# A minibinder against SpoIIID

The target is the sporulation transcriptional regulator SpoIIID from Clostridia.

Target sequence: MYAYIEERVLSLAEYIIEHESTVRAAAREFGISKSTVHQDMQTRLRQLDPMLAKEVRAILNKNKEERHIRGGMATYRKYKGEDHI

Starting binder: NRYLRRAAENLRKIEEGARALPREIGGVIREAERKLAEGGKSDEEEIQIIEKAARLIAIKIRIFQVAAGRNLRKIRENLRLAQ

The predicted pose of the binder on its target:
């Protein structure tokens, strides 16, 4: 693994852990695609530090579950709050 | 000699990382200490705060080592090209 990629992978992991960040927020912060963050956290981080990879996965899974809940509530508010069309 | 200027720039990048690291580690420690000082936490909650701080510090050290290693390799190459 190139040192430039290793540095990015570790910096992404640091950001996600510190802020309990989503993949989308991390991608936006680093100016890279969500698929790159996904690959960095699932494949590359596991090769670098399996324990760190587990911690990041736990945060991302929690955020995914919370996004499911938030998405449903956001949709509900949108239909309730807008009677036009 | 452009290669010597590039090697000097690589060396400055290492210094930047070395100067920043104690400040960044100190920030992690102060935040953990602030949370612990709030009180009202179980032993398990306090353990989690300390473990997270230790993990973040370890990551910062590793990022510095990776960045410094990259700059050291660039220095060796630039010095070779300067000759």
């Amino acid at each position: 693994m190139y040192a430039y990629i290793e540095e990015r992978v570790l910096s992404l992991a640091e950001y996600i852990i510190e802020h309990e960040s989503t993949v989308r927020a991390a991608a936006r912060e680093f100016g890279i695609s969500k698929s790159t963050v996904h690959q960095d956290m699932q494949t590359r981080l596991r090769q670098l530090d399996p324990m760190l990879a587990k911690e990041v996965r736990a945060i991302l899974n929690k955020n995914k579950e919370e996004r499911h809940i938030r998405g449903g509530m956001a949709t509900y508010r949108k239909y309730k709050g807008e009677d036009h069309i | 000699n452009r290669y010597l200027r590039r090697a000097a720039e690589n060396l400055r990048k290492i210094e930047e990382g070395a100067r920043a690291l104690p400040r960044e580690i100190g920030g992690v420690i102060r935040e953990a200490e602030r949370k612990l000082a709030e009180g009202g936490k179980s032993d398990e909650e306090e353990i989690q705060i300390i473990e997270k701080a230790a993990r973040l510090i370890a990551i910062k050290i590793r990022i510095f080592q990776v960045a410094a290693g990259r700059n050291l390799r660039k220095i060796r190459e630039n010095l070779r090209l300067a000759q």

All structures and outcomes here are computed predictions, not measurements, and real binding may differ.

## Binder helix 2

Q: Does swapping the binder's L to S at position 56 cost any predicted binding?

A: Yes, a great deal, so the starting design remains the baseline, the best design so far. Binder L56, on helix 2, rests against target I17 and E18. With serine, the binder cannot be placed reliably on the target, probably because a small polar side chain leaves that patch uncovered.

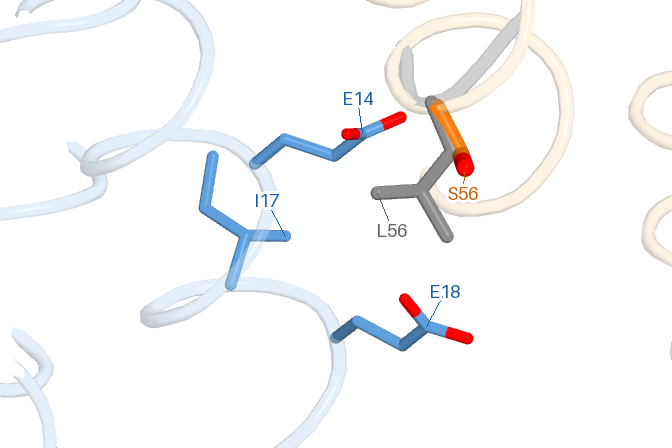
L to S at position 56, overlaid on the earlier pose, with the old side chain gray, the new one orange and target E14, I17 and E18 blue. Here and below, any dashes link polar atoms that lie close in one sampled model; the discussion ignores those that don't recur across predictions.

Q: Should K to M at position 52 be carried forward?

A: No; it is predicted to undermine binding severely. Binder K52 lies against target I17 and hydrogen bonds to its backbone. Methionine has a similar reach but cannot donate that bond, which may be why no dependable binding arrangement emerges.

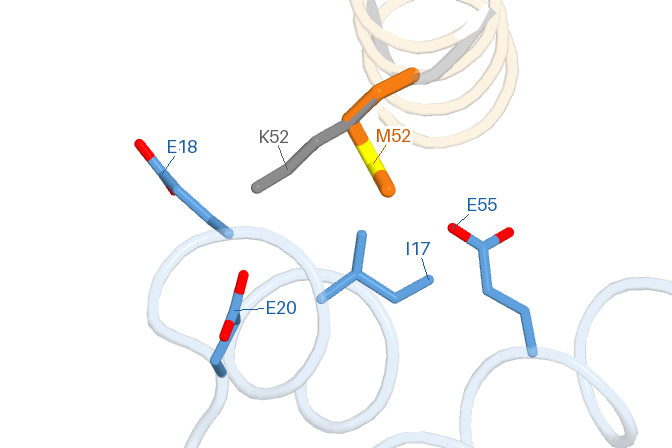
K to M at position 52, overlaid on the earlier pose, near target I17, E18 and E20.

Q: Would a variant with K to E at position 52 and V to R at position 66 be expected to bind less well than the baseline?

A: Yes, far less well, and both swaps are dropped. Binder K52 normally holds target I17, while binder V66 nestles against target A3, E6 and E7. The variant has no trustworthy pose. Reversed charge at one site or extra bulk at the other could be responsible.

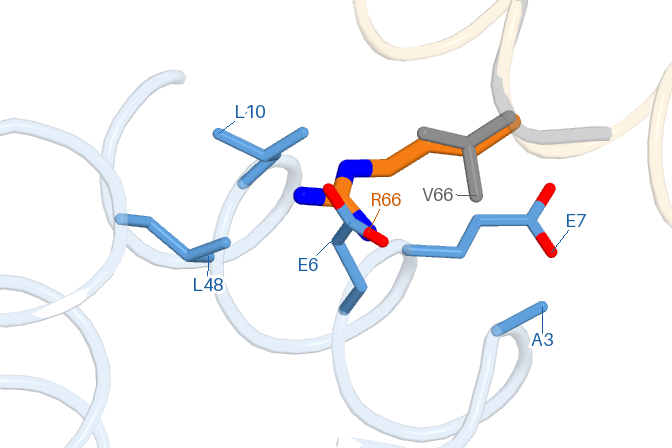
V to R at position 66, overlaid on the earlier pose, near target A3, E6 and E7.

Q: Does pairing I to T at position 63 with V to R at position 66 cost anything in modelled binding?

A: Yes, the loss is large, and the baseline stands. Binder I63 covers target L10 and S11, a helical turn from binder V66. With both hydrophobic side chains replaced, the binder's placement becomes uncertain. Arginine at 66 is common to this round and the previous one, but neither isolates it.

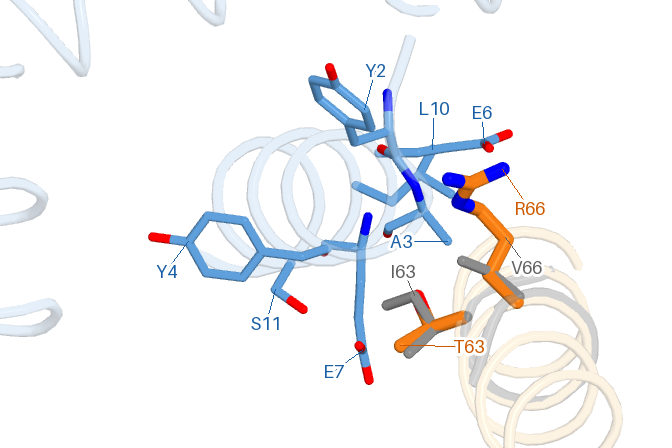
I to T at position 63 and V to R at position 66, overlaid on the earlier pose, near target A3, E6, E7, L10 and S11.

Q: Should I to S at position 63 be adopted on its own?

A: No; predicted binding weakens. The variant settles into no reliable pose, plausibly because serine is too short to cover target L10 and S11 as isoleucine does.

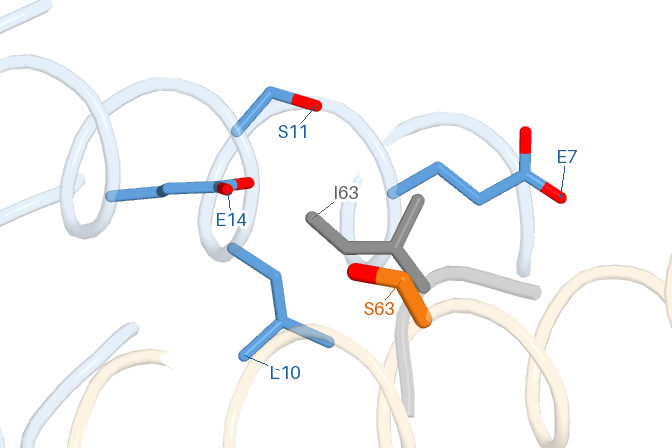
I to S at position 63, with target E7, L10, S11 and E14.

## The surface around target L10, E14 and D49

Q: Would the variant with R to M at position 62 be predicted to bind less well than the baseline?

A: No, it is predicted to bind far better, and it becomes the baseline. Binder R62 touches target L10 and forms a salt bridge with target D49. Methionine gives up the bridge but stays against L10, suggesting that a flexible nonpolar side chain suits this leucine surface better than a charged one. Elsewhere, binder K52 gains a hydrogen bond to the backbone of target E18, and binder I63 loses touch with target S11.

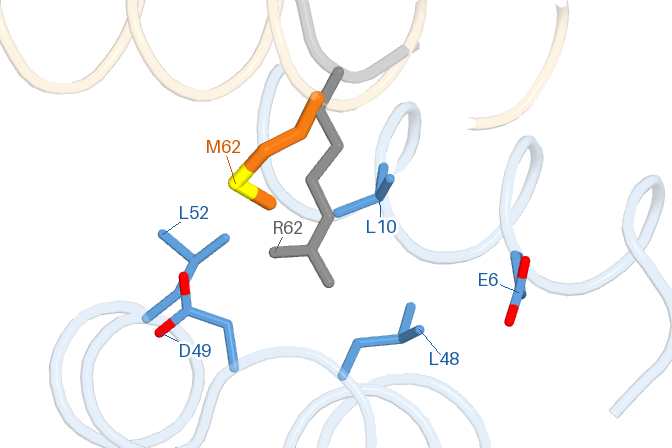
R to M at position 62, with target L10, L48, D49 and L52.

Q: Does L to R at position 56 cost any predicted binding?

A: Yes, much is lost, so leucine stays. Arginine forms salt bridges with target E14 and E18 and still leans on E18, but it loses leucine's contact with target I17. Binder E31 also ends up near the like-charged target E18. The lost hydrophobic contact and this repulsion probably outweigh the new bridges.

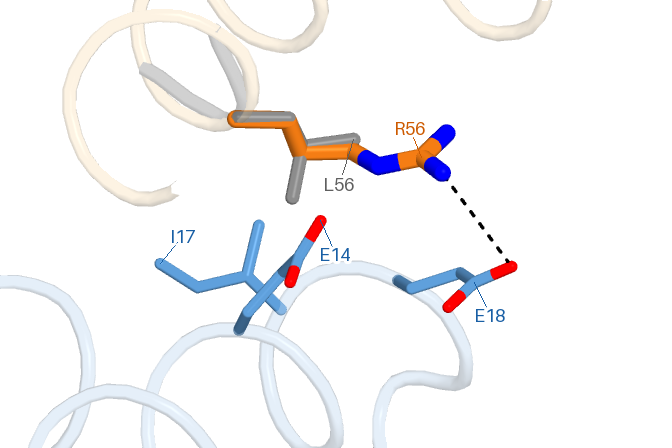
L to R at position 56, with the old binder overlaid on the new pose, beside target E14, I17 and E18.

Q: Should A to K at position 58 and I to K at position 63 go into the design together?

A: Yes; they boost predicted binding and join the baseline. Binder A58 has no consistent partner, whereas K58 forms a salt bridge with target D49 and touches target L52. Binder K63 keeps the contact with target L10, adding a hydrogen bond to S11 and a salt bridge with E14. Binder R55 and I59 also pick up target I17 and A13, respectively. Lysine's nonpolar stem and charged tip seem suited to this mix of leucines and acids, though neither swap can take the credit alone.

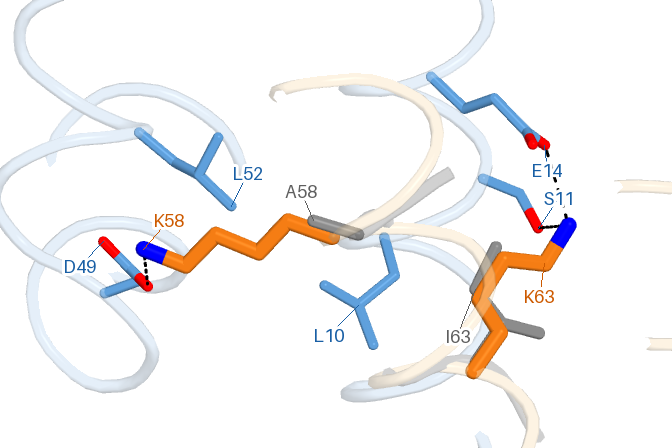
A to K at position 58 and I to K at position 63, with target L10, S11, E14, D49 and L52.

Q: Would K to F at position 63 leave the design binding less well in the model?

A: Yes, far less well, so lysine is retained. Phenylalanine lies against target E7, L10 and Y79 but cannot make lysine's bonds to S11 and E14. Binder L56 also loses contact with target E18. The ring's added contact apparently does not repay those losses.

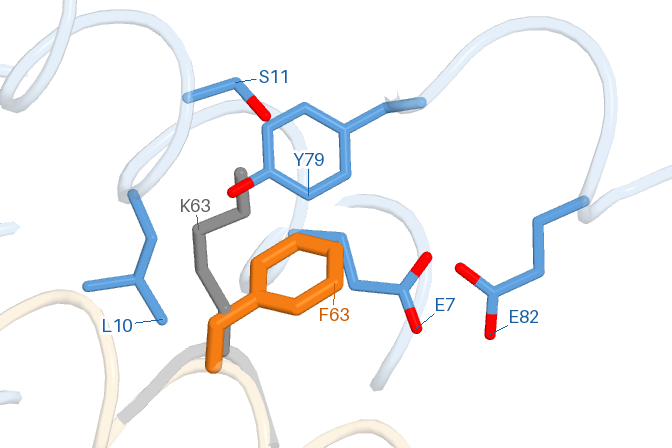
K to F at position 63, with the old binder overlaid on the new pose, beside target E7, L10, S11 and Y79.

## The edge near target I17 and E55

Q: Does R to L at position 55 cost anything in computed binding?

A: No, it brings a gain, and this variant is the new baseline. Binder R55 touches target I17 and E55, forming a salt bridge with the latter. Leucine keeps only the packing against E55, while binder K52 gains a salt bridge with target E20. That bridge may help, but the contacts at 55 alone do not explain the gain.

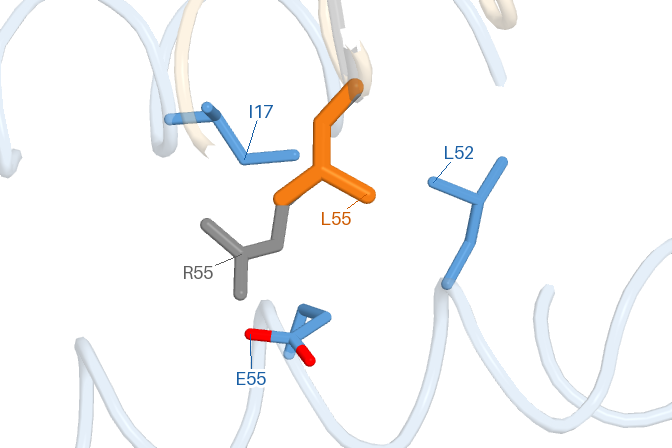
R to L at position 55, with target I17, L52 and E55.

Q: Should L to W at position 55 be carried forward?

A: It is optional; predicted binding is about the same, and the baseline keeps leucine. Tryptophan spreads across target I17, M51, L52 and E55, where leucine meets only E55. Covering more surface here seems to bring no net benefit.

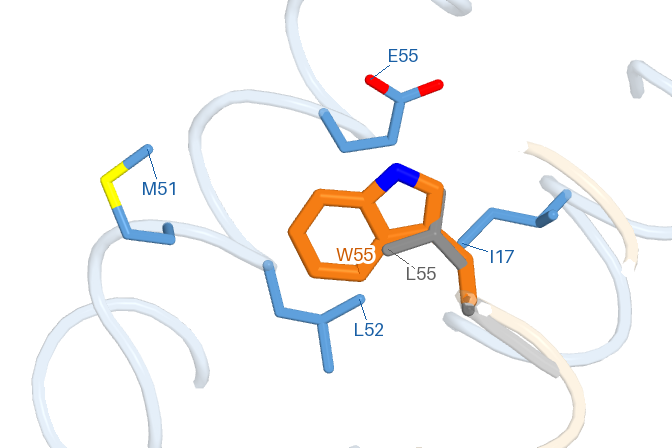
L to W at position 55, with target I17, M51, L52 and E55.

Q: Would the variant with K to A at position 52 be expected to bind less well than the baseline?

A: Yes, less well, and it is set aside. Binder K52 now engages target I17, the backbone of E18 and the charge of E20, while alanine only grazes I17. Binder M62 also loses a contact it has by now made with target D49. Together with the methionine result at 52, this suggests that lysine's charged tip matters.

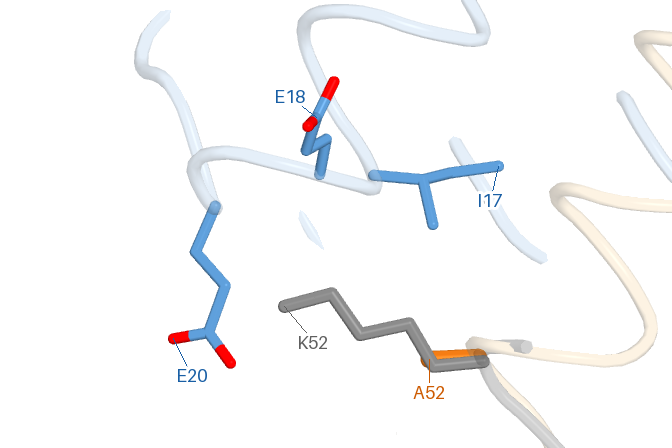
K to A at position 52, with target I17, E18 and E20.

## The stretch facing target A3 to E14

Q: Does R to K at position 73 cost any predicted binding?

A: No, it holds about level, and the baseline is unchanged. Binder R73 only brushes target A3, and lysine finds no lasting contact. The position is probably too peripheral for such a mild swap to matter.

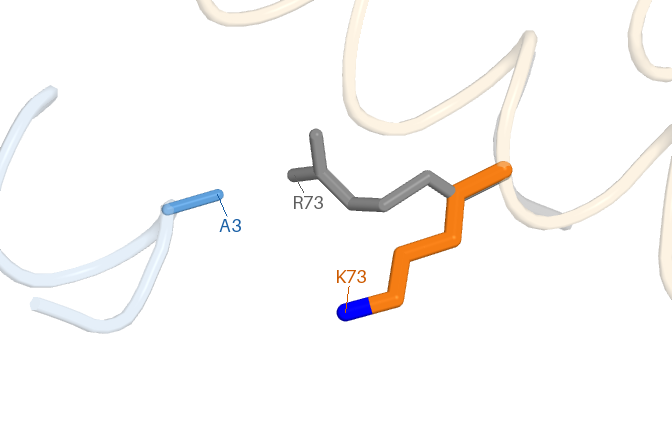
R to K at position 73, with target A3.

Q: Should I to T at position 59 and V to E at position 66 be adopted?

A: No; together they sharply undermine predicted binding. Binder I59 sits among target L10, A13, E14 and L52, and binder V66 against target A3, E6 and E7. The variant cannot be positioned with confidence. Threonine may fill the first site poorly and glutamate may be repelled from the second, but this round cannot separate the two.

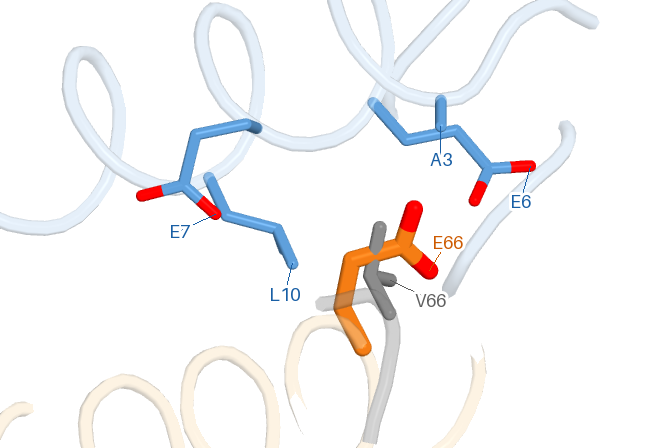
V to E at position 66, with target A3, E6, E7 and L10.

Q: Would I to K at position 59 give weaker modelled binding than the baseline?

A: Yes, far weaker, so isoleucine stays. No convincing pose remains. Although the acidic target E14 is close, isoleucine's other partners, L10, A13 and L52, are nonpolar, and burying a charge among them is likely to be costly.

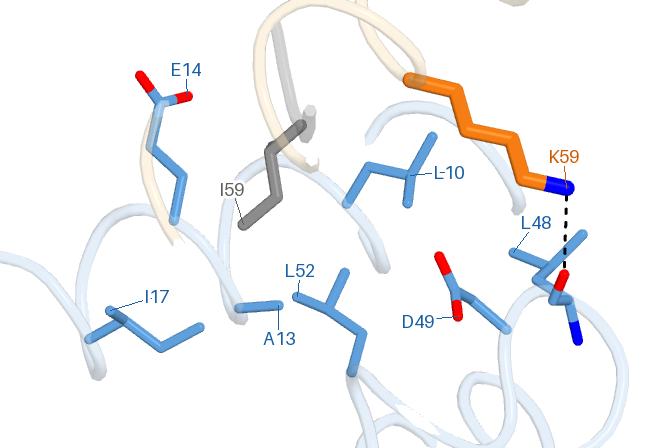
I to K at position 59, with target L10, A13, E14 and L52.

Q: Does K to A at position 63 cost anything in predicted binding?

A: Yes, it drops, and the swap is not kept. Alanine scarcely reaches target L10 and loses the bonds to S11 and E14. With binder K58 still in place, this suggests that K63 makes a contribution of its own.

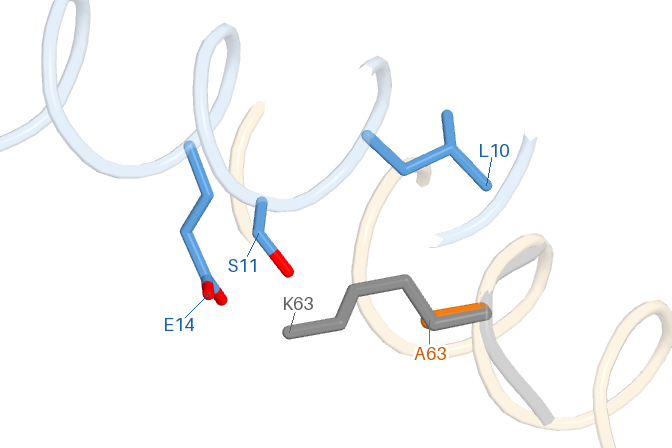
K to A at position 63, with target L10, S11 and E14.

Q: Should M to V at position 62 and R to N at position 70 go into the design?

A: No; the pair is predicted to weaken binding. Valine keeps methionine's contacts with target L10 and L52 but misses D49. Asparagine trades arginine's contact with target A3 and salbridge with E7 for a hydrogen bond to E6.

Neighbors shift too: binder K58 gains target L52, binder V66 exchanges target A3 for L10, binder L56 loses target E14, and binder K63 loses its bond to target S11. Shorter reach at either swapped position could account for the decline.

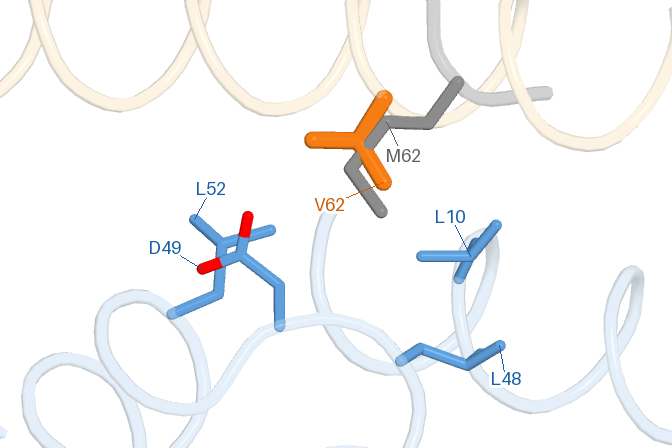
M to V at position 62, with target L10, L48, D49 and L52.

Q: Would a variant with K to G at position 63 and R to H at position 73 be expected to bind less well than the baseline?

A: Yes, less well, so neither swap is kept. Glycine hardly meets target L10 and loses lysine's bonds to S11 and E14. Histidine lacks arginine's faint contact with target A3, which binder V66 also loses. Glycine, which tends to loosen helices, is the likelier cause given the alanine result at 63, but the histidine is not tested alone.

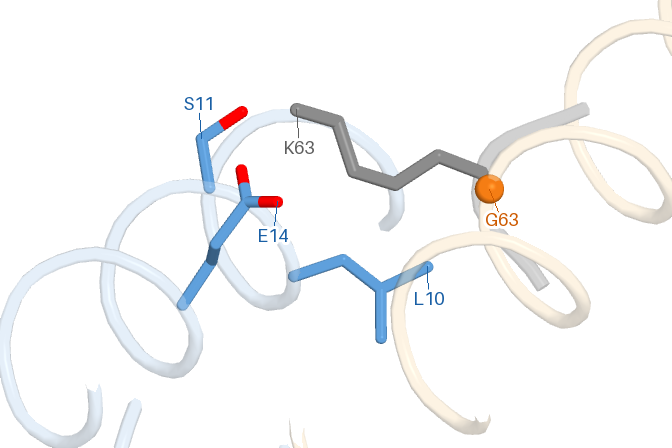
K to G at position 63, with target L10, S11 and E14.

## The whole interface

The best design carries R to L at position 55, A to K at position 58, R to M at position 62 and I to K at position 63. It is predicted to bind far better than the start, with a confidently modelled interface.

Final binder: NRYLRRAAENLRKIEEGARALPREIGGVIREAERKLAEGGKSDEEEIQIIEKAALLIKIKIMKFQVAAGRNLRKIRENLRLAQ

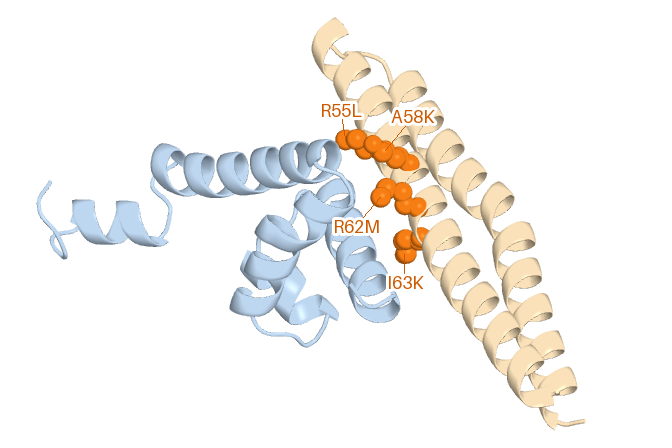
The final complex, with the target pale blue, the binder pale orange and side chains that differ from the start as orange spheres.

The predictions favor a binder helix with a nonpolar strip: leucine at 56 against target I17, isoleucine at 59 among target L10, A13 and L52, and methionine at 62 over target L10 and L52. Valine at 66 extends the strip to target A3, though it is only replaced in paired swaps. At 55, leucine does better than arginine, and tryptophan does about as well as leucine.

Alongside the strip, they favor long, positively charged side chains that reach the target's acids. The evidence is clearest for binder K52, facing target E20 and the backbone of E18, and binder K63, facing target S11 and E14. Binder K58, K60 and R70 form salt bridges with target D49, E14 and E7, respectively, but their separate worth is untested.

The predictions disfavor serine or arginine at 56, lysine at 59, losing the lysine at 52, and tiny side chains or phenylalanine at 63. On this target, a new salt bridge appears most useful when the hydrophobic contact beside it is preserved.